The target was an Rrf2 family transcriptional regulator from Anaerolinea, or possibly one domain of it. The site was a patch of helices and loops combining acidic, basic and nonpolar side chains, and the binder was an antibody Fv. Every structure and binding effect here was computed, not measured.

Target sequence: MTIKIQSIVTNVNDIDLLRCMTISYIFRGGTMFRISRRLDYGLQLMTALAQSDQNHAQATASLADRLGIPLPFLHQIGRSLIQGGLIKATPGPRGGLRLNRRAEDITLLQIVETLEGPVRITPEPNGNGNHHGVNTQVVWESLQNKVMAHLSSIRLSEIASGMESTPEKVFTTFASSN

Starting Fv: VH: QVQLQESGPGLVAPSQSLSITCTVSGFSLTSYGVNWVRQPPGKGLEWLGMITKSGSTRYNSALKSRLSISKDNSKSQVFLKMNSLHTDDTARYYCARDLPHRFDYWGQGTTVTVSS VL: DIVLTQSPASLSASVGETVTITCRASGNIGKGLAWYQQKQGKSPQLLVYYSRLLADGVPSRFSGSGSGTQYSLKINSLQPDDFGSYYCQHESSTTTFGGGTKLEIK

Here is the predicted structure of the unmutated complex.
């Protein structure tokens, strides 16, 4: 116990907790466009499942090891994705995770909303009646709509294959060898 | 400007085959799939099938024995073929650009009448 | 295959009224529902997708809602240009449309 406690105090677990707390603070008020660790890991999980044989479940522990994601965190992410209907679990020793829909029928928007809930760019209410004939909320709503439309146009299959998506590309993905 | 335009025969005899061409512009068929939808006079919309950007096809299960969808990426054309026509196949035929959860652009449609 | 049932099949309303059209799915389709408007003699046009997102250029007096098996399209402050037919749609491995709702001026 004592040796284990000293090792815990000096190891990566304390850093990971601080990172989670930092992300929570930033997400609540510091940064509008920061992707959470949870969303990033969730997308890595979904991509790995899309790149594998859809007839075979993959053990959560094996996925966590291959992706370099802490197993308890991947279990938490997996539960959310199962609840959202994007993946399914088979219990037992030969069980694991697999997609619940074809990768081409899953969008990035569905993944984002399943893991983080609706994304709102809307600022805090800006006090009553202070406007000089300009409603800036229209600008933010327009941006919100464009972000949602773009996220909804990106298929998981495109991310997994590394194929270029629509002309409004968000990113290019290559198959991982790591 | 994204555009889709259907061209077809207008009048076809029963038991013959229908061929309709959807010509697209403003986007590449390697980037987007295309759906086929028909609408009989005074009735609703019926999905017929689609071809994905990679060339895979999907069909309405009730019609799939009579349908074939293909494309030519270099000509920006998608083709619908339907065999063994019946008078019930009289409809306006549309092509529409595929996106997840939606069809965002539609052609103006072409009317096909199946009559002896 | 999923069946989409729209109601009502037809509806009469006056300019300025608010109307609601419903679409019911035979099984859980989540948020995967779109709405189209078809004016007489014209092609369908996308209004709403993913149950609630407005397509480009669609006025905010249109709104979509619902999840699971029950969906609604609401049109506030009807304009003369809003009369026509409305269709819901779901896409999975195949695509299906609802039977349509005809919205007529009273």
């Amino acid at each position: 116990m004592t040796i284990k406690i000293q090792s815990i105090v000096t190891n990566v677990n304390d850093i990971d907790l601080l990172r989670c707390m930092t992300i929570s603070y930033i997400f609540r008020g510091g940064t509008m466009f920061r992707i959470s660790r949870r969303l990033d890991y969730g997308l890595q999980l979904m991509t790995a499942l899309a790149q594998s044989d859809q007839n075979h479940a993959q053990a959560t522990a094996s996925l966590a090891d291959r992706l370099g994601i802490p197993l308890p965190f991947l279990h938490q992410i997996g539960r959310s994705l199962i609840q959202g209907g994007l993946i399914k679990a088979t219990p037992g020793p030969r069980g694991g995770l697999r997609l619940n829909r074809r990768a081409e029928d899953i969008t990035l928007l569905q993944i984002v909303e399943t893991l983080e809930g609706p994304v709102r760019i809307t600022p805090e209410p800006n006090g009553n009646g202070n406007h000089h004939g300009v409603n800036t909320q229209v600008v933010w709503e327009s941006l919100q709509n464009k972000v949602m439309a773009h996220l909804s146009s990106i298929r998981l299959s495109e991310i997994a294959s590394g194929m270029e998506s629509t002309p409004e590309k968000v990113f290019t993905t290559f198959a991982s060898s790591n | 400007q994204v555009q889709l335009q259907e061209s077809g025969p207008g009048l076809v005899a029963p038991s013959q085959s229908l061929s309709i061409t959807c010509t697209v512009s403003g986007f590449s068929l390697t980037s987007y799939g295309v759906n086929w939808v028909r609408q009989p006079p005074g009735k609703g919309l019926e999905w017929l099938g689609m071809i994905t950007k990679s060339g895979s096809t999907r069909y309405n299960s009730a019609l799939k024995s009579r349908l074939s969808i293909s494309k030519d990426n270099s000509k920006s054309q998608v083709f619908l073929k339907m065999n063994s026509l019946h008078t019930d196949d009289t409809a306006r035929y549309y092509c529409a650009r595929d996106l997840p959860h939606r069809f965002d652009y539609w052609g103006q449609g072409t009317t096909v009448t199946v009559s002896s | 295959d999923i069946v989409l049932t729209q109601s009502p099949a037809s509806l009469s309303a006056s300019v300025g009224e608010t109307v609601t059209i419903t679409c019911r799915a035979s099984g859980n389709i989540g948020k995967g529902l779109a709405w189209y408007q078809q004016k007489q003699g014209k092609s369908p046009q996308l209004l709403v997708y993913y149950s609630r997102l407005l397509a480009d250029g669609v006025p905010s007096r249109f709104s979509g809602s619902g999840s699971g098996t029950q969906y609604s399209l609401k049109i506030n402050s009807l304009q003369p240009d809003d009369f026509g037919s409305y269709y819901c749609q779901h896409e999975s491995s195949t695509t299906t449309f609802g039977g349509g709702t005809k919205l007529e001026i009273k």

Numbering runs sequentially along each chain rather than following an antibody scheme. At the start, the heavy-chain CDR-H3 loop lay against target T107, Q110 and the stretch from A149 to R155, while light-chain residues clustered around target E113. Each mutant was built on the best design so far, called the parent, and compared with it.

Heavy-chain Y32N + heavy-chain R58Y + light-chain K31Y was predicted to be far worse. In the parent, Y32 rested on target P167, R58 formed salt bridges with target E104 and D105, and K31 paired with target E113. The mutant could not be placed reliably, so its contacts were unknown. Removing two positive charges that faced acidic residues was a plausible cause, but the three replacements could not be separated.

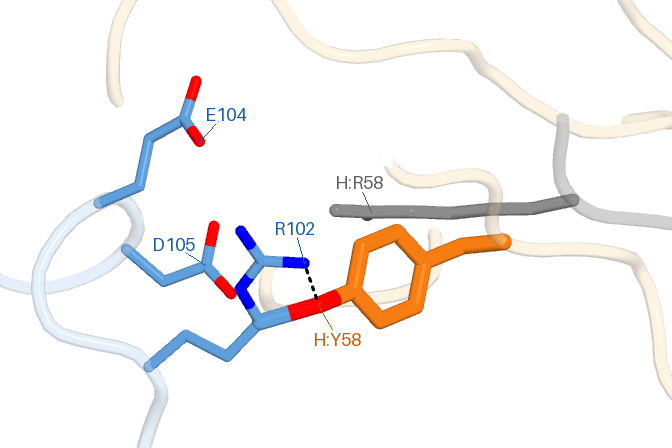
Heavy-chain R58Y by target R102, E104 and D105, with the old side chain in gray, the new one in orange and target residues in blue. Throughout, dashed lines are the polar contacts of just the one model drawn; only those that persist from model to model count as bonds in the text.

With heavy-chain D98S, modelled binding was worse. This CDR-H3 aspartate had formed a salt bridge with target R155, whereas serine made no lasting contact. Serine is short and neutral, so the simplest reading was that R155 needed a negative partner.

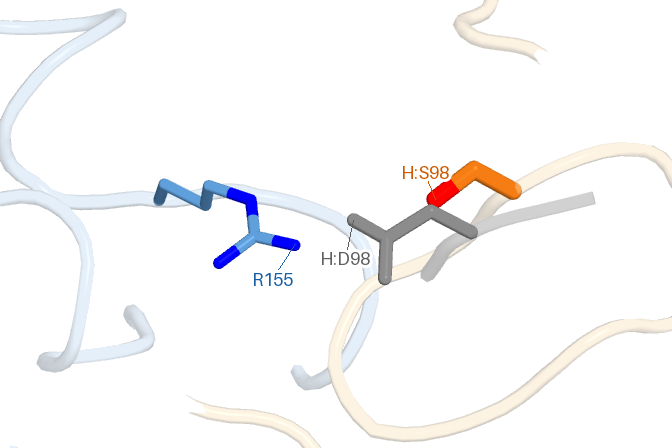
Heavy-chain D98S with target R155.

The heavy-chain R58K + light-chain L53W + light-chain S92R form was expected to grip the target far less tightly. Light-chain L53 had leaned on target M148, S92 had only grazed target D105, and no dependable pose emerged for the mutant. Lysine kept the charge at heavy-chain 58 but lacked arginine's broad hydrogen-bonding head, and both light-chain replacements added bulk. Any of these could have upset the fit.

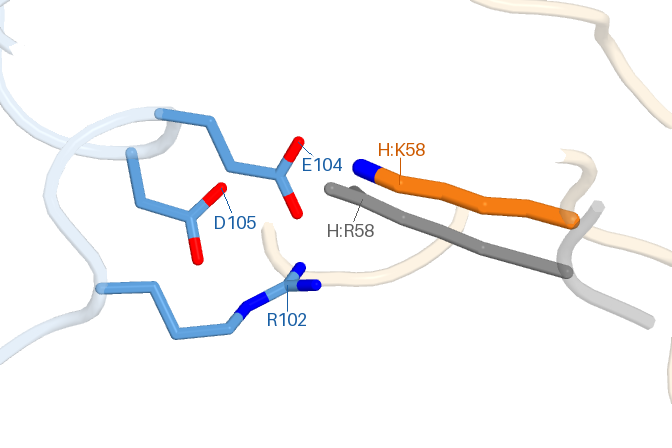
Heavy-chain R58K near target R102, E104 and D105.

Light-chain Y49K was severely impaired in predicted binding. Although a framework residue, Y49 had packed against target A149. The lysine mutant had no convincing binding mode. An alanine methyl offers a charged group nothing to pair with, so the flat tyrosine ring probably suited that surface better.

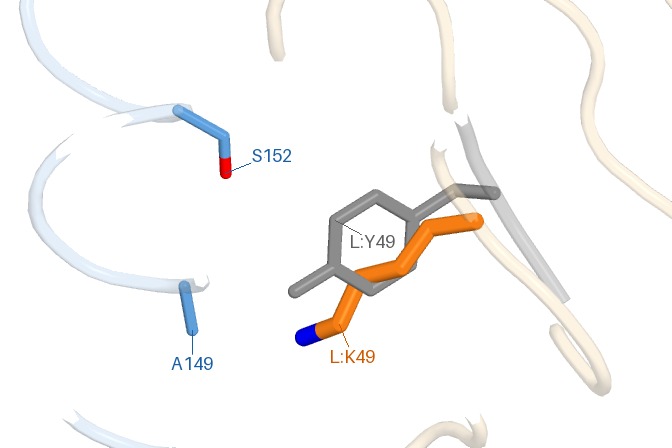
Light-chain Y49K, laid onto the parent's pose, with target A149 and S152.

Heavy-chain H101L was forecast to bind much more weakly than the parent. The CDR-H3 histidine had sat against target T107 and Q110, and with leucine the complex was too uncertain to read. Both target side chains are polar, which suggested that a flat ring capable of hydrogen bonding fitted better than a branched hydrocarbon.

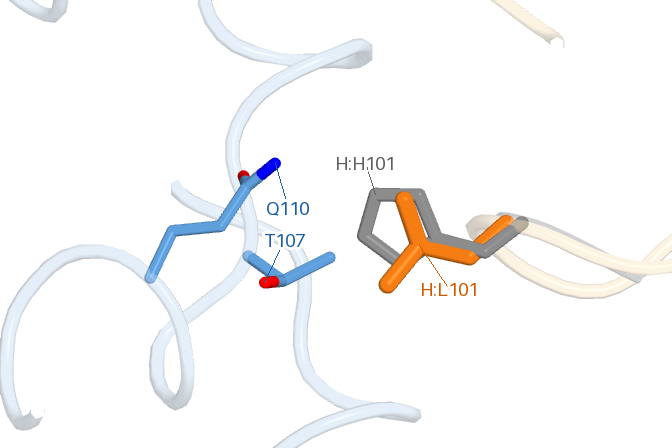
Heavy-chain H101L beside target T107 and Q110.

The calculations indicated that heavy-chain R58D + light-chain L53F + light-chain S92K strongly disfavored complex formation. No trustworthy pose was found. Aspartate put a negative charge where arginine had paired with target E104 and D105, making repulsion a reasonable suspect. However, the light-chain residues touching target M148 and D105 had also grown, so the blame remained unassigned.

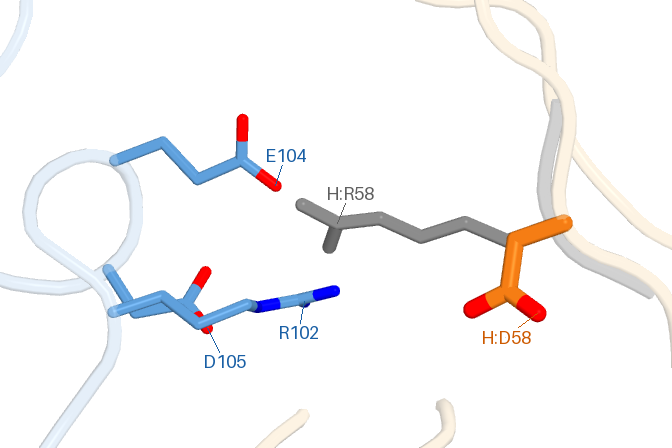
Heavy-chain R58D, overlaid on the parent's pose, near target R102, E104 and D105.

For heavy-chain Y32K + heavy-chain R102K + light-chain Y49F, the computed verdict was far worse. Heavy-chain R102 had hydrogen-bonded to target S152 and the backbone of target A149, an arrangement that lysine's single amine may struggle to reproduce. The other replacements removed the ring on target P167 and the hydroxyl of the tyrosine on A149. With no reliable mutant structure, none could be singled out.

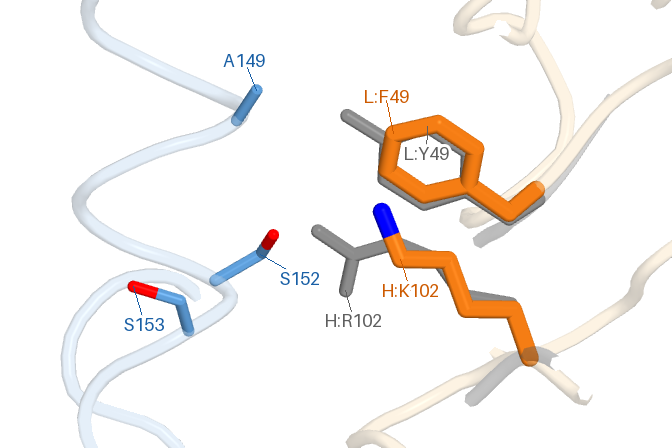
Light-chain Y49F and heavy-chain R102K with target A149, S152 and S153.

With heavy-chain R58Y alone, predicted binding was much worse, and the pose was again unresolved. This CDR-H2 replacement was therefore damaging without any help from its earlier companions. The arginine had sat near a like charge, target R102, but its salt bridges with target E104 and D105 apparently outweighed that cost, and neutral tyrosine could not supply them.

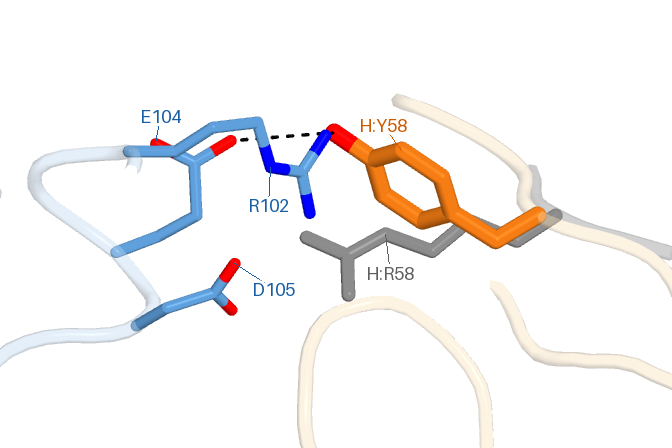
Heavy-chain R58Y facing target R102, E104 and D105.

The heavy-chain P100L form was modelled as holding the target far more loosely. Proline had nestled against target T107, S153 and R155, while the leucine mutant could not be positioned with confidence. Proline is compact and restrains the backbone, so leucine may have crowded the contact or relaxed the shape of CDR-H3.

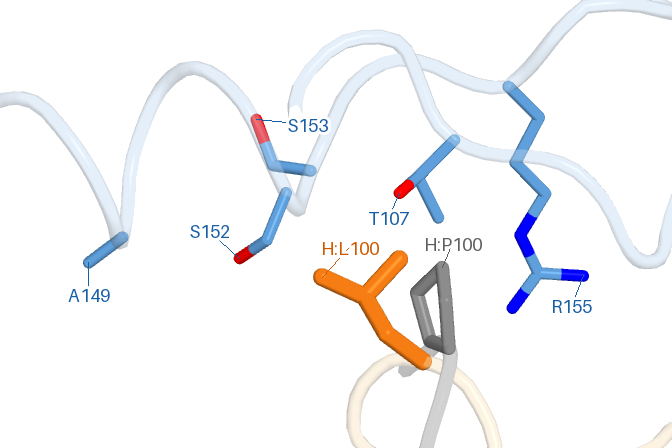
Heavy-chain P100L among target T107, A149, S152, S153 and R155.

Heavy-chain L99F + heavy-chain R102P + light-chain Y49Q came out badly impaired in the binding prediction, with no credible pose. Heavy-chain L99 had merely brushed target S153 and R155. Proline at heavy-chain 102 could not donate arginine's hydrogen bonds to target A149 and S152, and glutamine removed the light-chain ring on A149. Stripping both partners from that spot may have mattered, though the replacements were not isolated.

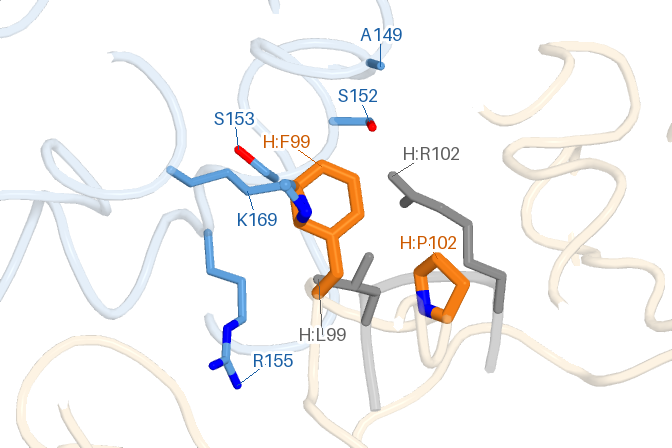
Heavy-chain L99F and R102P with target A149, S152, S153, R155 and K169.

Heavy-chain P100D + light-chain Y50W + light-chain S92Y was expected to bind far more weakly than the parent. Light-chain Y50 had packed on target L109, Q110 and E113 and hydrogen-bonded to E113, a geometry the larger tryptophan might not match. An aspartate near target R155 looked reasonable by charge but sacrificed the proline, and tyrosine added bulk near target D105. The mutant's pose was too doubtful to tell these effects apart.

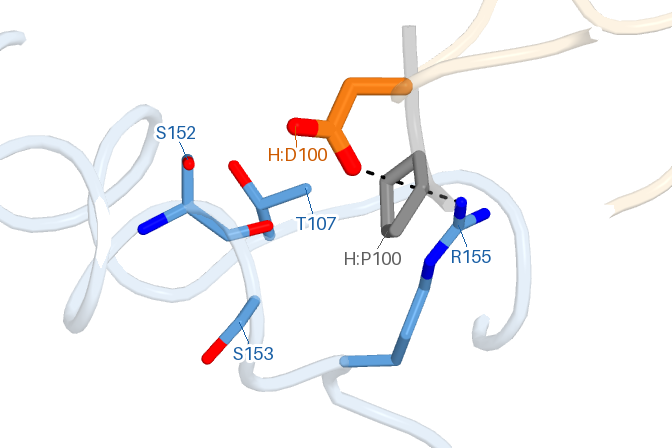
Heavy-chain P100D near target T107, S152, S153 and R155.

The calculations indicated that light-chain G32D favored complex formation, and it became the new parent. Neither glycine nor aspartate at this CDR-L1 position touched the target consistently, so the contacts did not explain the gain. A steadier loop or longer-range electrostatic attraction were possibilities only.

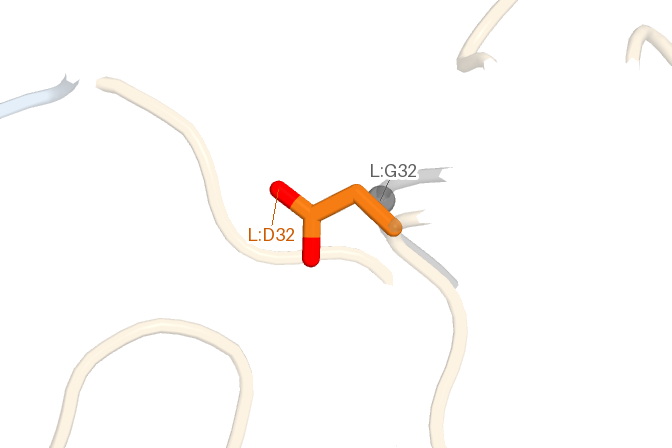
Light-chain G32D, with no target residue close enough to be drawn.

Heavy-chain P100H, made on that parent, was predicted to be far worse. Proline's packing on target T107, S153 and R155 gave way to an undetermined pose. Leucine and histidine had now each failed alone, and aspartate in combination. Such different chemistries faring alike pointed to proline's own shape and rigidity as the likely requirement.

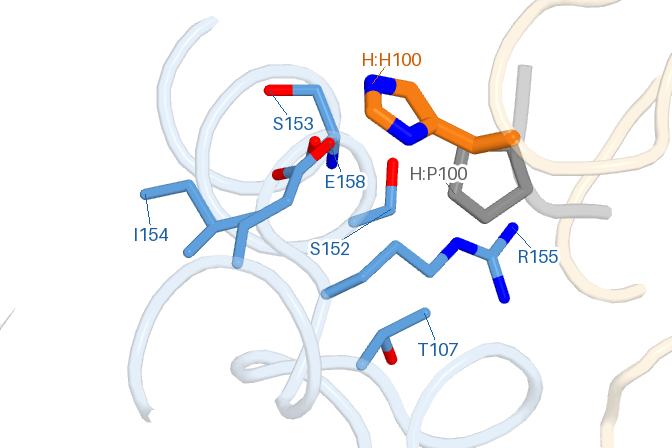
Heavy-chain P100H with target T107, S152, S153, I154, R155 and E158.

With heavy-chain Y32K + heavy-chain D98E + light-chain G30F, modelled binding was better, and all three were kept. Light-chain G30 had made no steady contact, whereas phenylalanine packed on target G85 and R101. Glycine leaves backbone exposed and arginine offers a long, partly flat surface, both good resting places for a ring. Heavy-chain E98 retained the salt bridge with target R155, consistent with the charge requirement suggested by D98S. Heavy-chain Y32 no longer had a regular contact in this parent, and lysine only skimmed target S177 and N178. Meanwhile, heavy-chain K53 lost its packing on target E158. The phenylalanine was the most visible addition, but no mutant tested it alone.

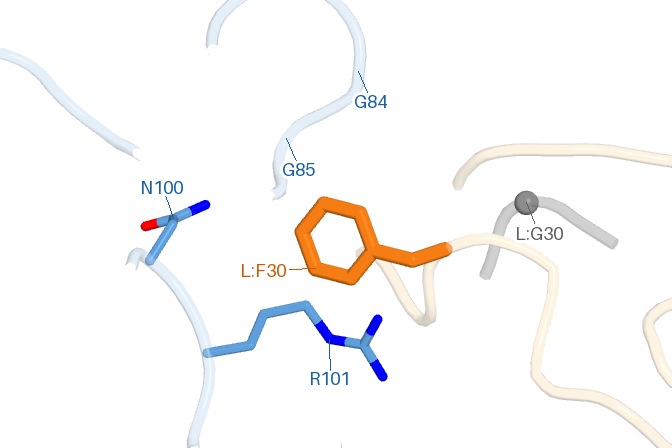
Light-chain G30F with target G84, G85, N100 and R101.

The best design overall thus carried heavy-chain Y32K + D98E and light-chain G30F + G32D. It was predicted to bind far better than the start, with moderate confidence in the modelled interface.

Final Fv: VH: QVQLQESGPGLVAPSQSLSITCTVSGFSLTSKGVNWVRQPPGKGLEWLGMITKSGSTRYNSALKSRLSISKDNSKSQVFLKMNSLHTDDTARYYCARELPHRFDYWGQGTTVTVSS VL: DIVLTQSPASLSASVGETVTITCRASGNIFKDLAWYQQKQGKSPQLLVYYSRLLADGVPSRFSGSGSGTQYSLKINSLQPDDFGSYYCQHESSTTTFGGGTKLEIK

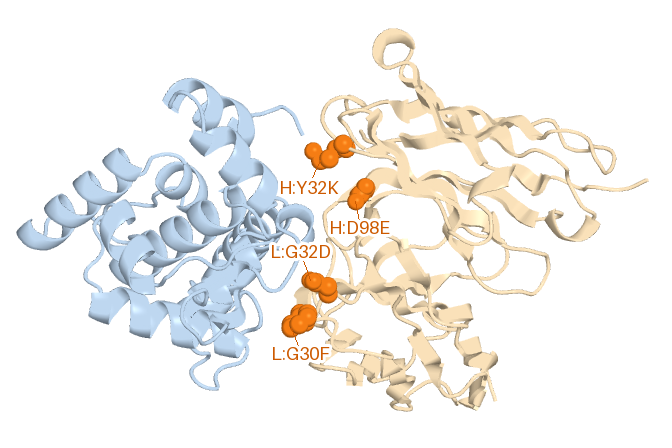
The whole final complex, with the target in pale blue, the binder in pale orange and side chains that differ from the start as orange spheres.

In this model, light-chain D32 did reach the target, forming a salt bridge with R101 and a hydrogen bond with Q110. Heavy-chain H101 now packed on target D105 and hydrogen-bonded to its backbone. Heavy-chain R58 remained near target R102 but no longer showed its salt bridges, so its role was less clear than at the start.

Taken together, the predictions favored acidic partners for the target's arginines: heavy-chain 98 and light-chain E91 at R155, and light-chain D32 at R101, alongside a ring at light-chain 30. The best model also paired target E158 with heavy-chain K53 and target E113 with light-chain R52. It kept light-chain Y50 on target L109 and Q110, light-chain L53 on target M148, and heavy-chain R102 hydrogen-bonded to target A149 and S152, although these were never tested singly. Single replacements supported keeping proline at heavy-chain 100, histidine at heavy-chain 101, arginine at heavy-chain 58 and tyrosine at light-chain 49. The predictions argued against removing the acid at heavy-chain 98, making heavy-chain 101 aliphatic or putting lysine at light-chain 49, and, more tentatively, against enlarging light-chain 53 or 92. Both predicted gains kept the CDR-H3 chemistry intact and included a new side chain in place of a CDR-L1 glycine.